Interviewer: One isoleucine on a strand of the target is touched by two heavy-chain loops at once. It belongs to a HicA family toxin of a type II toxin-antitoxin system from Idiomarina, and the binder is an antibody Fv.

The target: MSAKQKKLDKLLERPKTMKFKDVVSVLESVGFKVYGGGNHGKAYHPEYDVVIILADPHPKKDCKKYFINQVVNLLEELGIKEISQ

The starting binder: VH: QVQLVQSGAEVKKPGSSVKVSCKASGGTFSDYSISWVRQAPGQGLEWMGGIFVGLDIQNYAQKFQGRVTITADESTSTAYMELSSLRSEDTAVYYCARAIGLVRIYFDSPPDDDDIWGQGTTVTVSS VL: QSALTQPASVSASPGQSITISCTGTSSDVGRLLFVSWYQQHPGKAPKLLIFDSSNRPSGVSHRFSGSKSGNTASLTISGLQAEDEADYYCASKLRKSAYVFGTGTKVTVL

Folding the sequences together gives this model.
Amino acid sequence: MSAKQKKLDKLLERPKTMKFKDVVSVLESVGFKVYGGGNHGKAYHPEYDVVIILADPHPKKDCKKYFINQVVNLLEELGIKEISQ
Amino acid sequence: QVQLVQSGAEVKKPGSSVKVSCKASGGTFSDYSISWVRQAPGQGLEWMGGIFVGLDIQNYAQKFQGRVTITADESTSTAYMELSSLRSEDTAVYYCARAIGLVRIYFDSPPDDDDIWGQGTTVTVSS
Amino acid sequence: QSALTQPASVSASPGQSITISCTGTSSDVGRLLFVSWYQQHPGKAPKLLIFDSSNRPSGVSHRFSGSKSGNTASLTISGLQAEDEADYYCASKLRKSAYVFGTGTKVTVL
């Protein structure tokens, strides 16, 4: 099992916290394209045409439970269980 | 507080085009997802297309593909919908709306006014 | 023709509960994604009642609830009140196409 797949599996378990950079890495591994810098990054999935607003993203900070739950709800709605590459 | 204000009513002849504007105030316009929805008299809602402003990514309903163009101008915080080759069945109220059609998830809480609609623009196509 | 079909009308007395269905019209529609429900009073712009199948925006009454299973979504209005008399639309992102509104349901409060 790849390191990317293990990180996706960890996210899908709905942890209390996860580093922002790790959540972004998982999103990229399932086909999101991440745009923008500073406080207003965006992640866009071209196949599903969905957007995540990454307002106030800080690469070294933990993502909170609210955000993690929303991301996992999105991934589950789309049926995403495996990395795309 | 976010508001969407649309341009005024238009009367058009068949075969012409109409361009409706939708000016946003408040919020961060580059983060907006703007949809265009129309409603003919006595009929239901019809999604025409939308744009994610900051990414300049548009999606169109298949019915309107080739006739509709959706754009945005960040310098004026204004989205536009242009419908060409007008016919009488294009007579409708045209709405712009934020956050319809493109799924969005926010890092923190969603903004207070994530479901915002313009007042509607009546376009009448008469021969 | 819309890919999402709703009953044309539903009526009930004040205090009763009603459920409005929203169903994909063909096998090509598949599973409904990110279902929303909108309320529209005459002459007004639509108002969001439900997003992501079952979530209520801030300020929307708990009398409105939503659910989804496969290609069918449902909106339930409990404790029906006179102001609930309006048109109701489901909307969904479809896997092979863009966003679509359902055919609409007129709710009449008797």

What is our evidence?

Designer: Structures and the effects of substitutions are all computed, not measured. Numbering runs sequentially along each chain. That isoleucine is target I53, whose strand pairs with the backbone of CDR-H3. Each variant is compared with the parent, the best design so far.

Interviewer: Heavy-chain L55 lies against target Y35, K42 and Y44, while light-chain R31 forms a salt bridge with target E77. Do heavy-chain S30G, L55N and D108S with light-chain R31H bring stronger binding?

Designer: No, predicted binding weakens. N55 hydrogen-bonds to Y35 but leaves K42 and Y44, and H31 loses E77. Either loss could contribute.

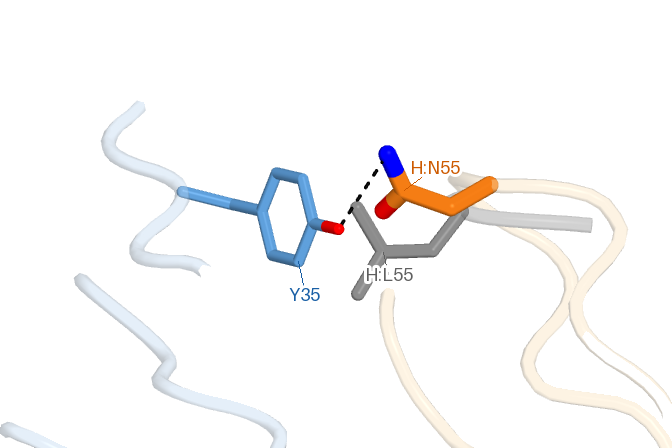
Heavy-chain L55N near target Y35, with the old side chain gray, the new one orange and target residues blue. In every panel, a dashed line is a polar contact in that particular model; the text follows the consensus of the predictions, so the two can differ.

Interviewer: Heavy-chain D31 bonds to target H40 and K42, I57 touches Y44, and F107 nestles among F20, A55, C63 and F67. With heavy-chain D31Y, L55F, I57L and F107I, would binding get stronger?

Designer: No, it would be expected to weaken. Y31 trades polar bonds for contact with I53. I107 loses the hydrophobic cluster and its backbone bond to I53, so disrupted strand pairing may matter.

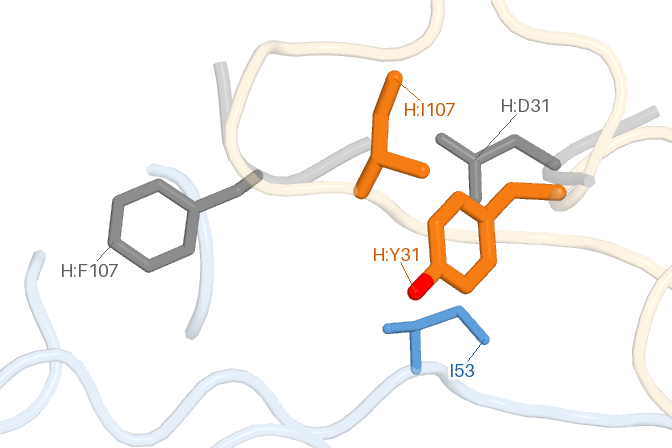
Heavy-chain F107I and D31Y with target I53.

Interviewer: Heavy-chain D108 grazes target Y66, and light-chain R95 hydrogen-bonds to Y48. True or false: heavy-chain D108Q with light-chain R95M strengthens binding.

Designer: False; predicted binding is essentially unchanged. M95 still rests against Y48, suggesting that hydrogen bond is dispensable.

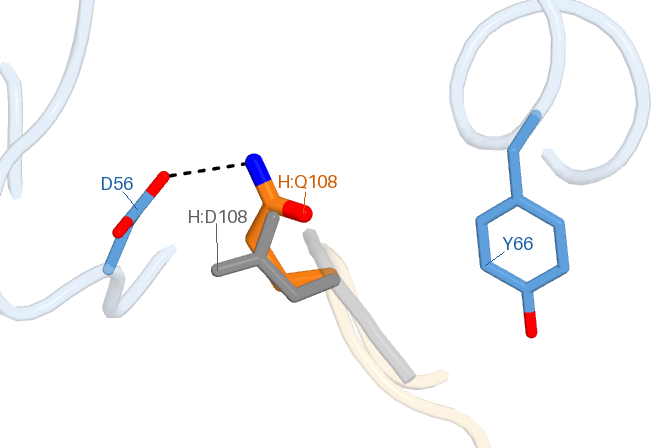
Heavy-chain D108Q near target D56 and Y66.

Interviewer: Should I expect a boost from heavy-chain D31R, replacing target K42's salt-bridge partner, with light-chain L32V, at a position skimming E77?

Designer: No, expect a decline. R31 touches H40 and bonds to K42 through backbone, but puts positive charge beside a lysine. Two light-chain hydrogen bonds to E77 also disappear.

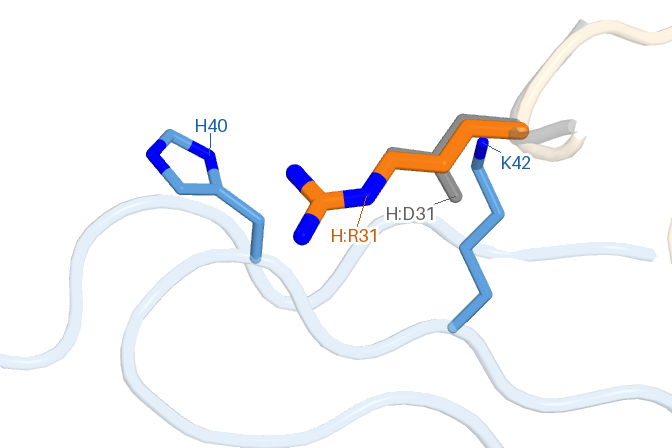
Heavy-chain D31R with target H40 and K42.

Interviewer: Light-chain F34 covers target V50, L74, E77 and L78. Hypothetically, would F34D make binding worse or better?

Designer: Worse, by prediction. D34 makes no steady contact. A carboxylate probably suits neither that greasy patch nor the neighboring glutamate.

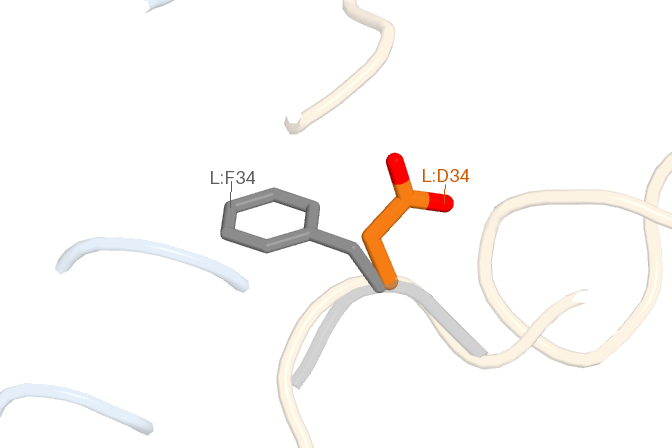
Light-chain F34D, with no target residue close enough to draw.

Interviewer: Take heavy-chain D31S and I57V with light-chain R31L, whose old residues meet target K42, Y44 and E77 respectively. Does this variant lose affinity?

Designer: Yes, predicted affinity is lost. V57 keeps Y44, but S31 only brushes K42 and L31 leaves E77. Removing two charge pairs together may be the cost.

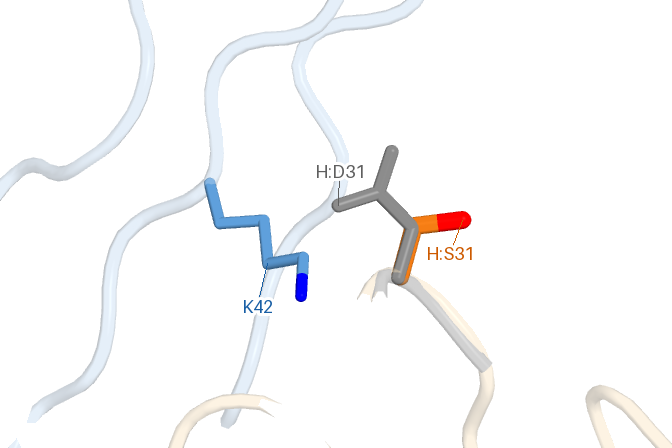
Heavy-chain D31S near target K42.

Interviewer: Heavy-chain L102, in CDR-H3, only just reaches target D49. Does L102F bring stronger binding?

Designer: Yes, stronger binding is predicted, and this becomes the parent. F102 settles against D49, and heavy-chain D31 gains contact with H40 and I53. The larger ring plausibly fills space that leucine leaves open.

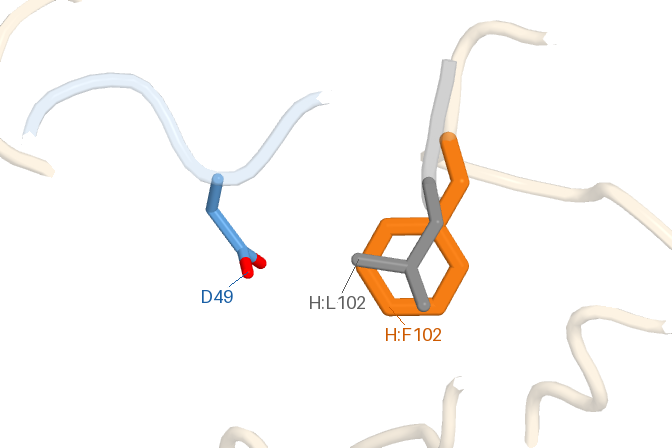
Heavy-chain L102F with target D49.

Interviewer: Light-chain R31 and F34 hold target E77, light-chain K93 bonds to Y48's backbone, and heavy-chain S30 grazes K42. With light-chain R31Y, F34Y and K93E plus heavy-chain S30T, would binding get stronger?

Designer: No, it would weaken greatly in the prediction. The pose shifts, and none of the new residues keeps steady contact. E93 may be repelled by the acidic loop around target D49, though no substitution is isolated.

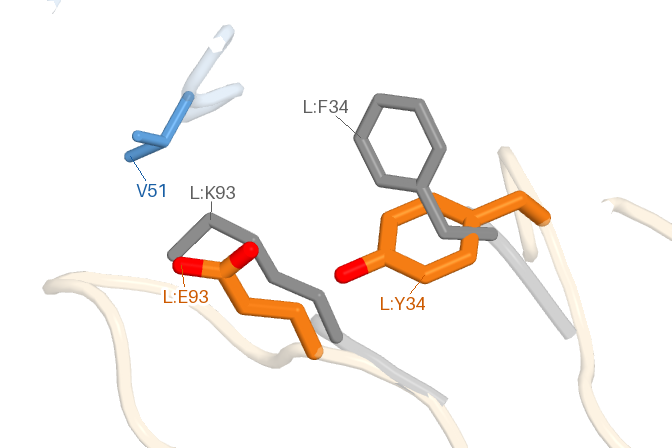
Light-chain F34Y and K93E with target V51.

Interviewer: Heavy-chain F107 now contacts target F20, L54, K61, C63 and F67, while light-chain Y99 has no steady partner. True or false: heavy-chain F107N with light-chain Y99F strengthens binding.

Designer: False; computed binding is essentially unchanged. N107 touches just A55, while light-chain K93 gains D49 and V50. Perhaps that compensates, or the ring matters less than its contacts suggest.

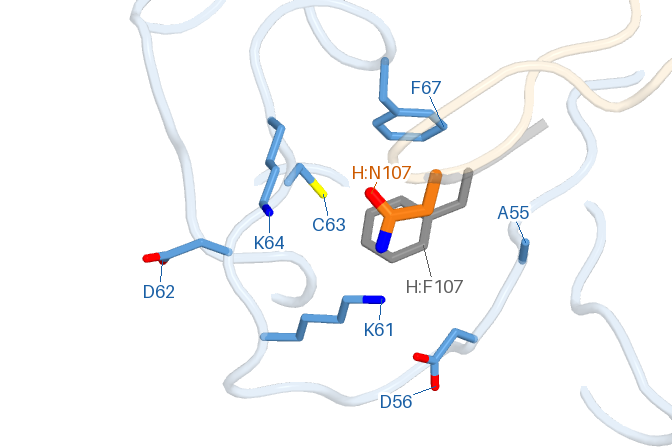
Heavy-chain F107N near target A55, C63 and F67.

Interviewer: Heavy-chain I57 touches target Y44, heavy-chain F102 touches D49, and light-chain K93 touches Y48. Should I expect a boost from heavy-chain I57N and F102H with light-chain K93Y?

Designer: No, expect a steep decline. N57 and Y93 make new hydrogen bonds, but H102 moves from D49 to V51, and heavy-chain D31 loses H40 and I53. Polar bonds apparently cannot replace the earlier fit.

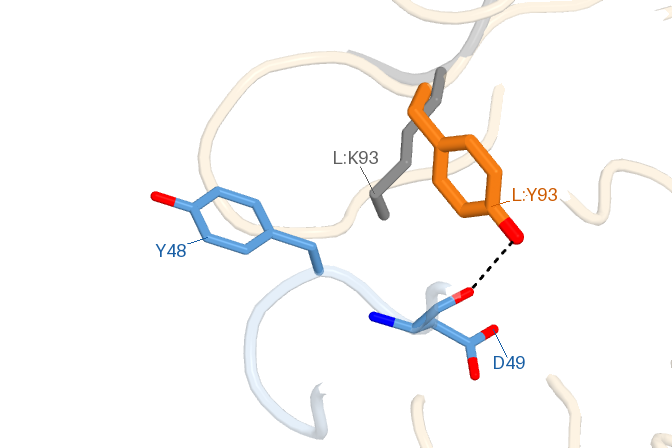
Light-chain K93Y with target Y48 and D49.

Interviewer: Heavy-chain I105 sits among target I52, F67, Q70 and L74 and bonds to I53's backbone. Hypothetically, is I105V worse or better?

Designer: Neither, as modelled. V105 merely skims I53, and the contacts don't explain why losing so much costs so little.

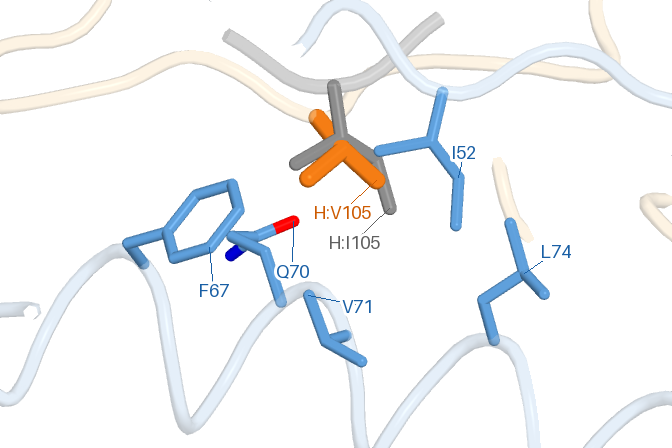
Heavy-chain I105V near target I52, F67, Q70, V71 and L74.

Interviewer: Heavy-chain D31 holds target H40, K42 and I53, V103 pairs with V51, and F107 occupies the F20 and F67 cluster. Does the heavy-chain D31N, V103K and F107Y variant lose affinity?

Designer: No, it gains predicted affinity and becomes the parent. K103 adds a backbone bond to D49, and Y107 adds A55 and P57. Longer strand pairing may help. N31 keeps only I53, so the K42 salt bridge is not essential here.

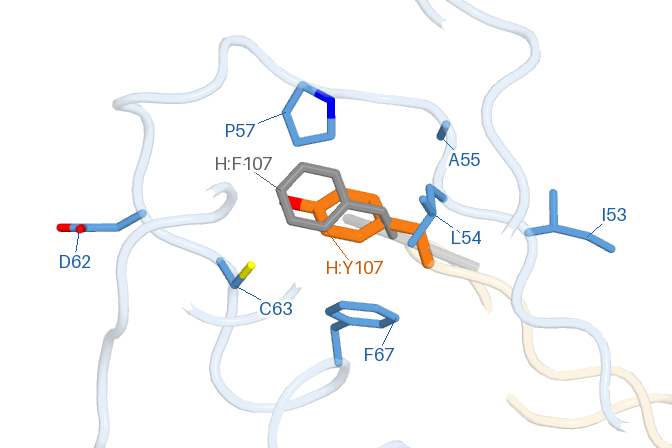
Heavy-chain F107Y with target I53, A55, P57 and F67.

Interviewer: Heavy-chain F102 now spans target Y44 and D49. Does F102A bring stronger binding?

Designer: No, predicted binding weakens sharply. A102 bonds to D49 through its backbone but loses Y44, and heavy-chain N31 and F52 let go of I53. As this substitution stands alone, it argues strongly for the ring's bulk.

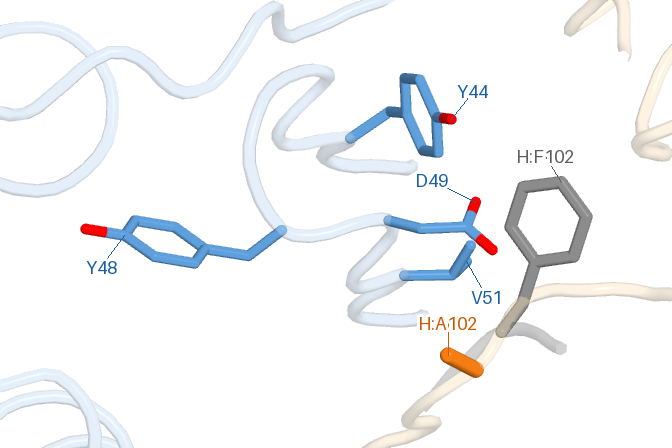
Heavy-chain F102A near target Y44, Y48, D49 and V51.

Interviewer: Besides that ring, heavy-chain Y106 leans on target I53, and Y107 pairs with its backbone. With heavy-chain F102E, Y106N and Y107M, would binding get stronger?

Designer: No, it would be expected to weaken greatly. E102 only grazes V51, N106 leaves I53, and M107 retains just F67. Swapping the ring for an acid near D49 probably hurts, as may the lost pairing.

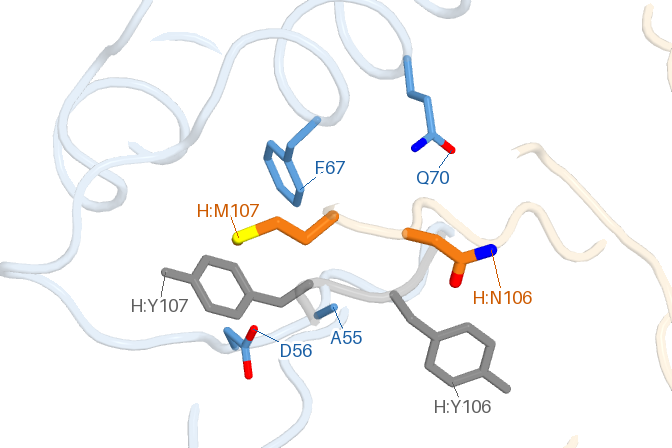
Heavy-chain Y107M and Y106N near target A55, D56, F67 and Q70.

Interviewer: Heavy-chain R104 brushes target V51, and Y106 rests on I53. True or false: heavy-chain R104V with Y106A strengthens binding.

Designer: True, predicted binding improves, giving a new parent. Both V104 and A106 touch I53, and heavy-chain I105 gains Q70 and V71. Compact nonpolar side chains may let the loop sit closer.

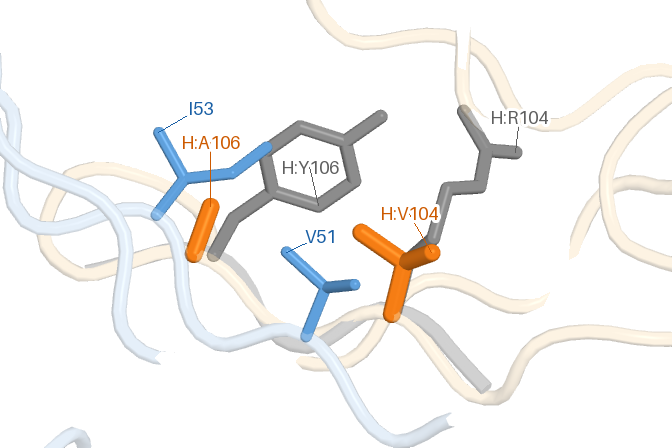
Heavy-chain Y106A and R104V with target V51 and I53.

Interviewer: Heavy-chain Y107 contacts target F20, D56, C63 and F67; heavy-chain Q58 and A99 and light-chain A98 have no steady partners. Should I expect a boost from heavy-chain Q58R, A99G and Y107S with light-chain A98L?

Designer: Yes, a boost is predicted, and all four are kept. S107 retains F20, F67 and the strand pairing, and hydrogen-bonds to the backbone of I53 and A55. That could help, but the other three, still without steady contact, might act indirectly.

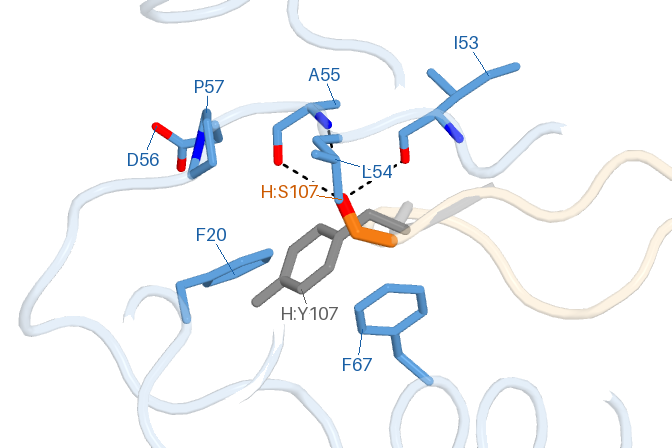
Heavy-chain Y107S with target F20, I53, A55 and F67.

Interviewer: Which design comes out best?

Designer: That variant, predicted to bind far better than the start, with a confidently modelled interface. It carries heavy-chain D31N, Q58R, A99G, L102F, V103K, R104V, Y106A and F107S, plus light-chain A98L.

Its sequence: VH: QVQLVQSGAEVKKPGSSVKVSCKASGGTFSNYSISWVRQAPGQGLEWMGGIFVGLDIRNYAQKFQGRVTITADESTSTAYMELSSLRSEDTAVYYCARGIGFKVIASDSPPDDDDIWGQGTTVTVSS VL: QSALTQPASVSASPGQSITISCTGTSSDVGRLLFVSWYQQHPGKAPKLLIFDSSNRPSGVSHRFSGSKSGNTASLTISGLQAEDEADYYCASKLRKSLYVFGTGTKVTVL

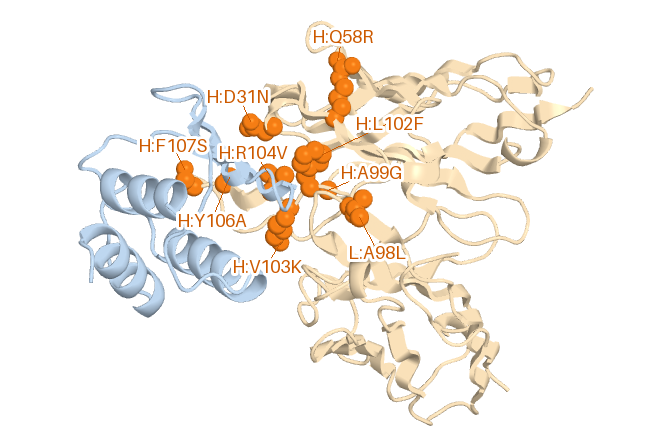
The final complex, target pale blue and binder pale orange, with side chains that differ from the start as orange spheres.

Interviewer: What does this target want from a binder?

Designer: The predictions favor a CDR-H3 whose backbone pairs with target D49, V51 and I53 through heavy-chain 103, 105 and 107. The clearest side-chain preference is phenylalanine at heavy-chain 102, against Y44 and D49. Compact nonpolar residues at 104 and 106 suit I53, while 105 accepts isoleucine or valine and 107 need not be aromatic.

On the light chain, they favor F34 over the patch around target L78, R31 beside E77 and K93 beside D49, although those two basic residues change only alongside others. They disfavor shrinking heavy-chain 102, placing acids near target D49 or E77, and trading hydrophobic contact for an isolated hydrogen bond.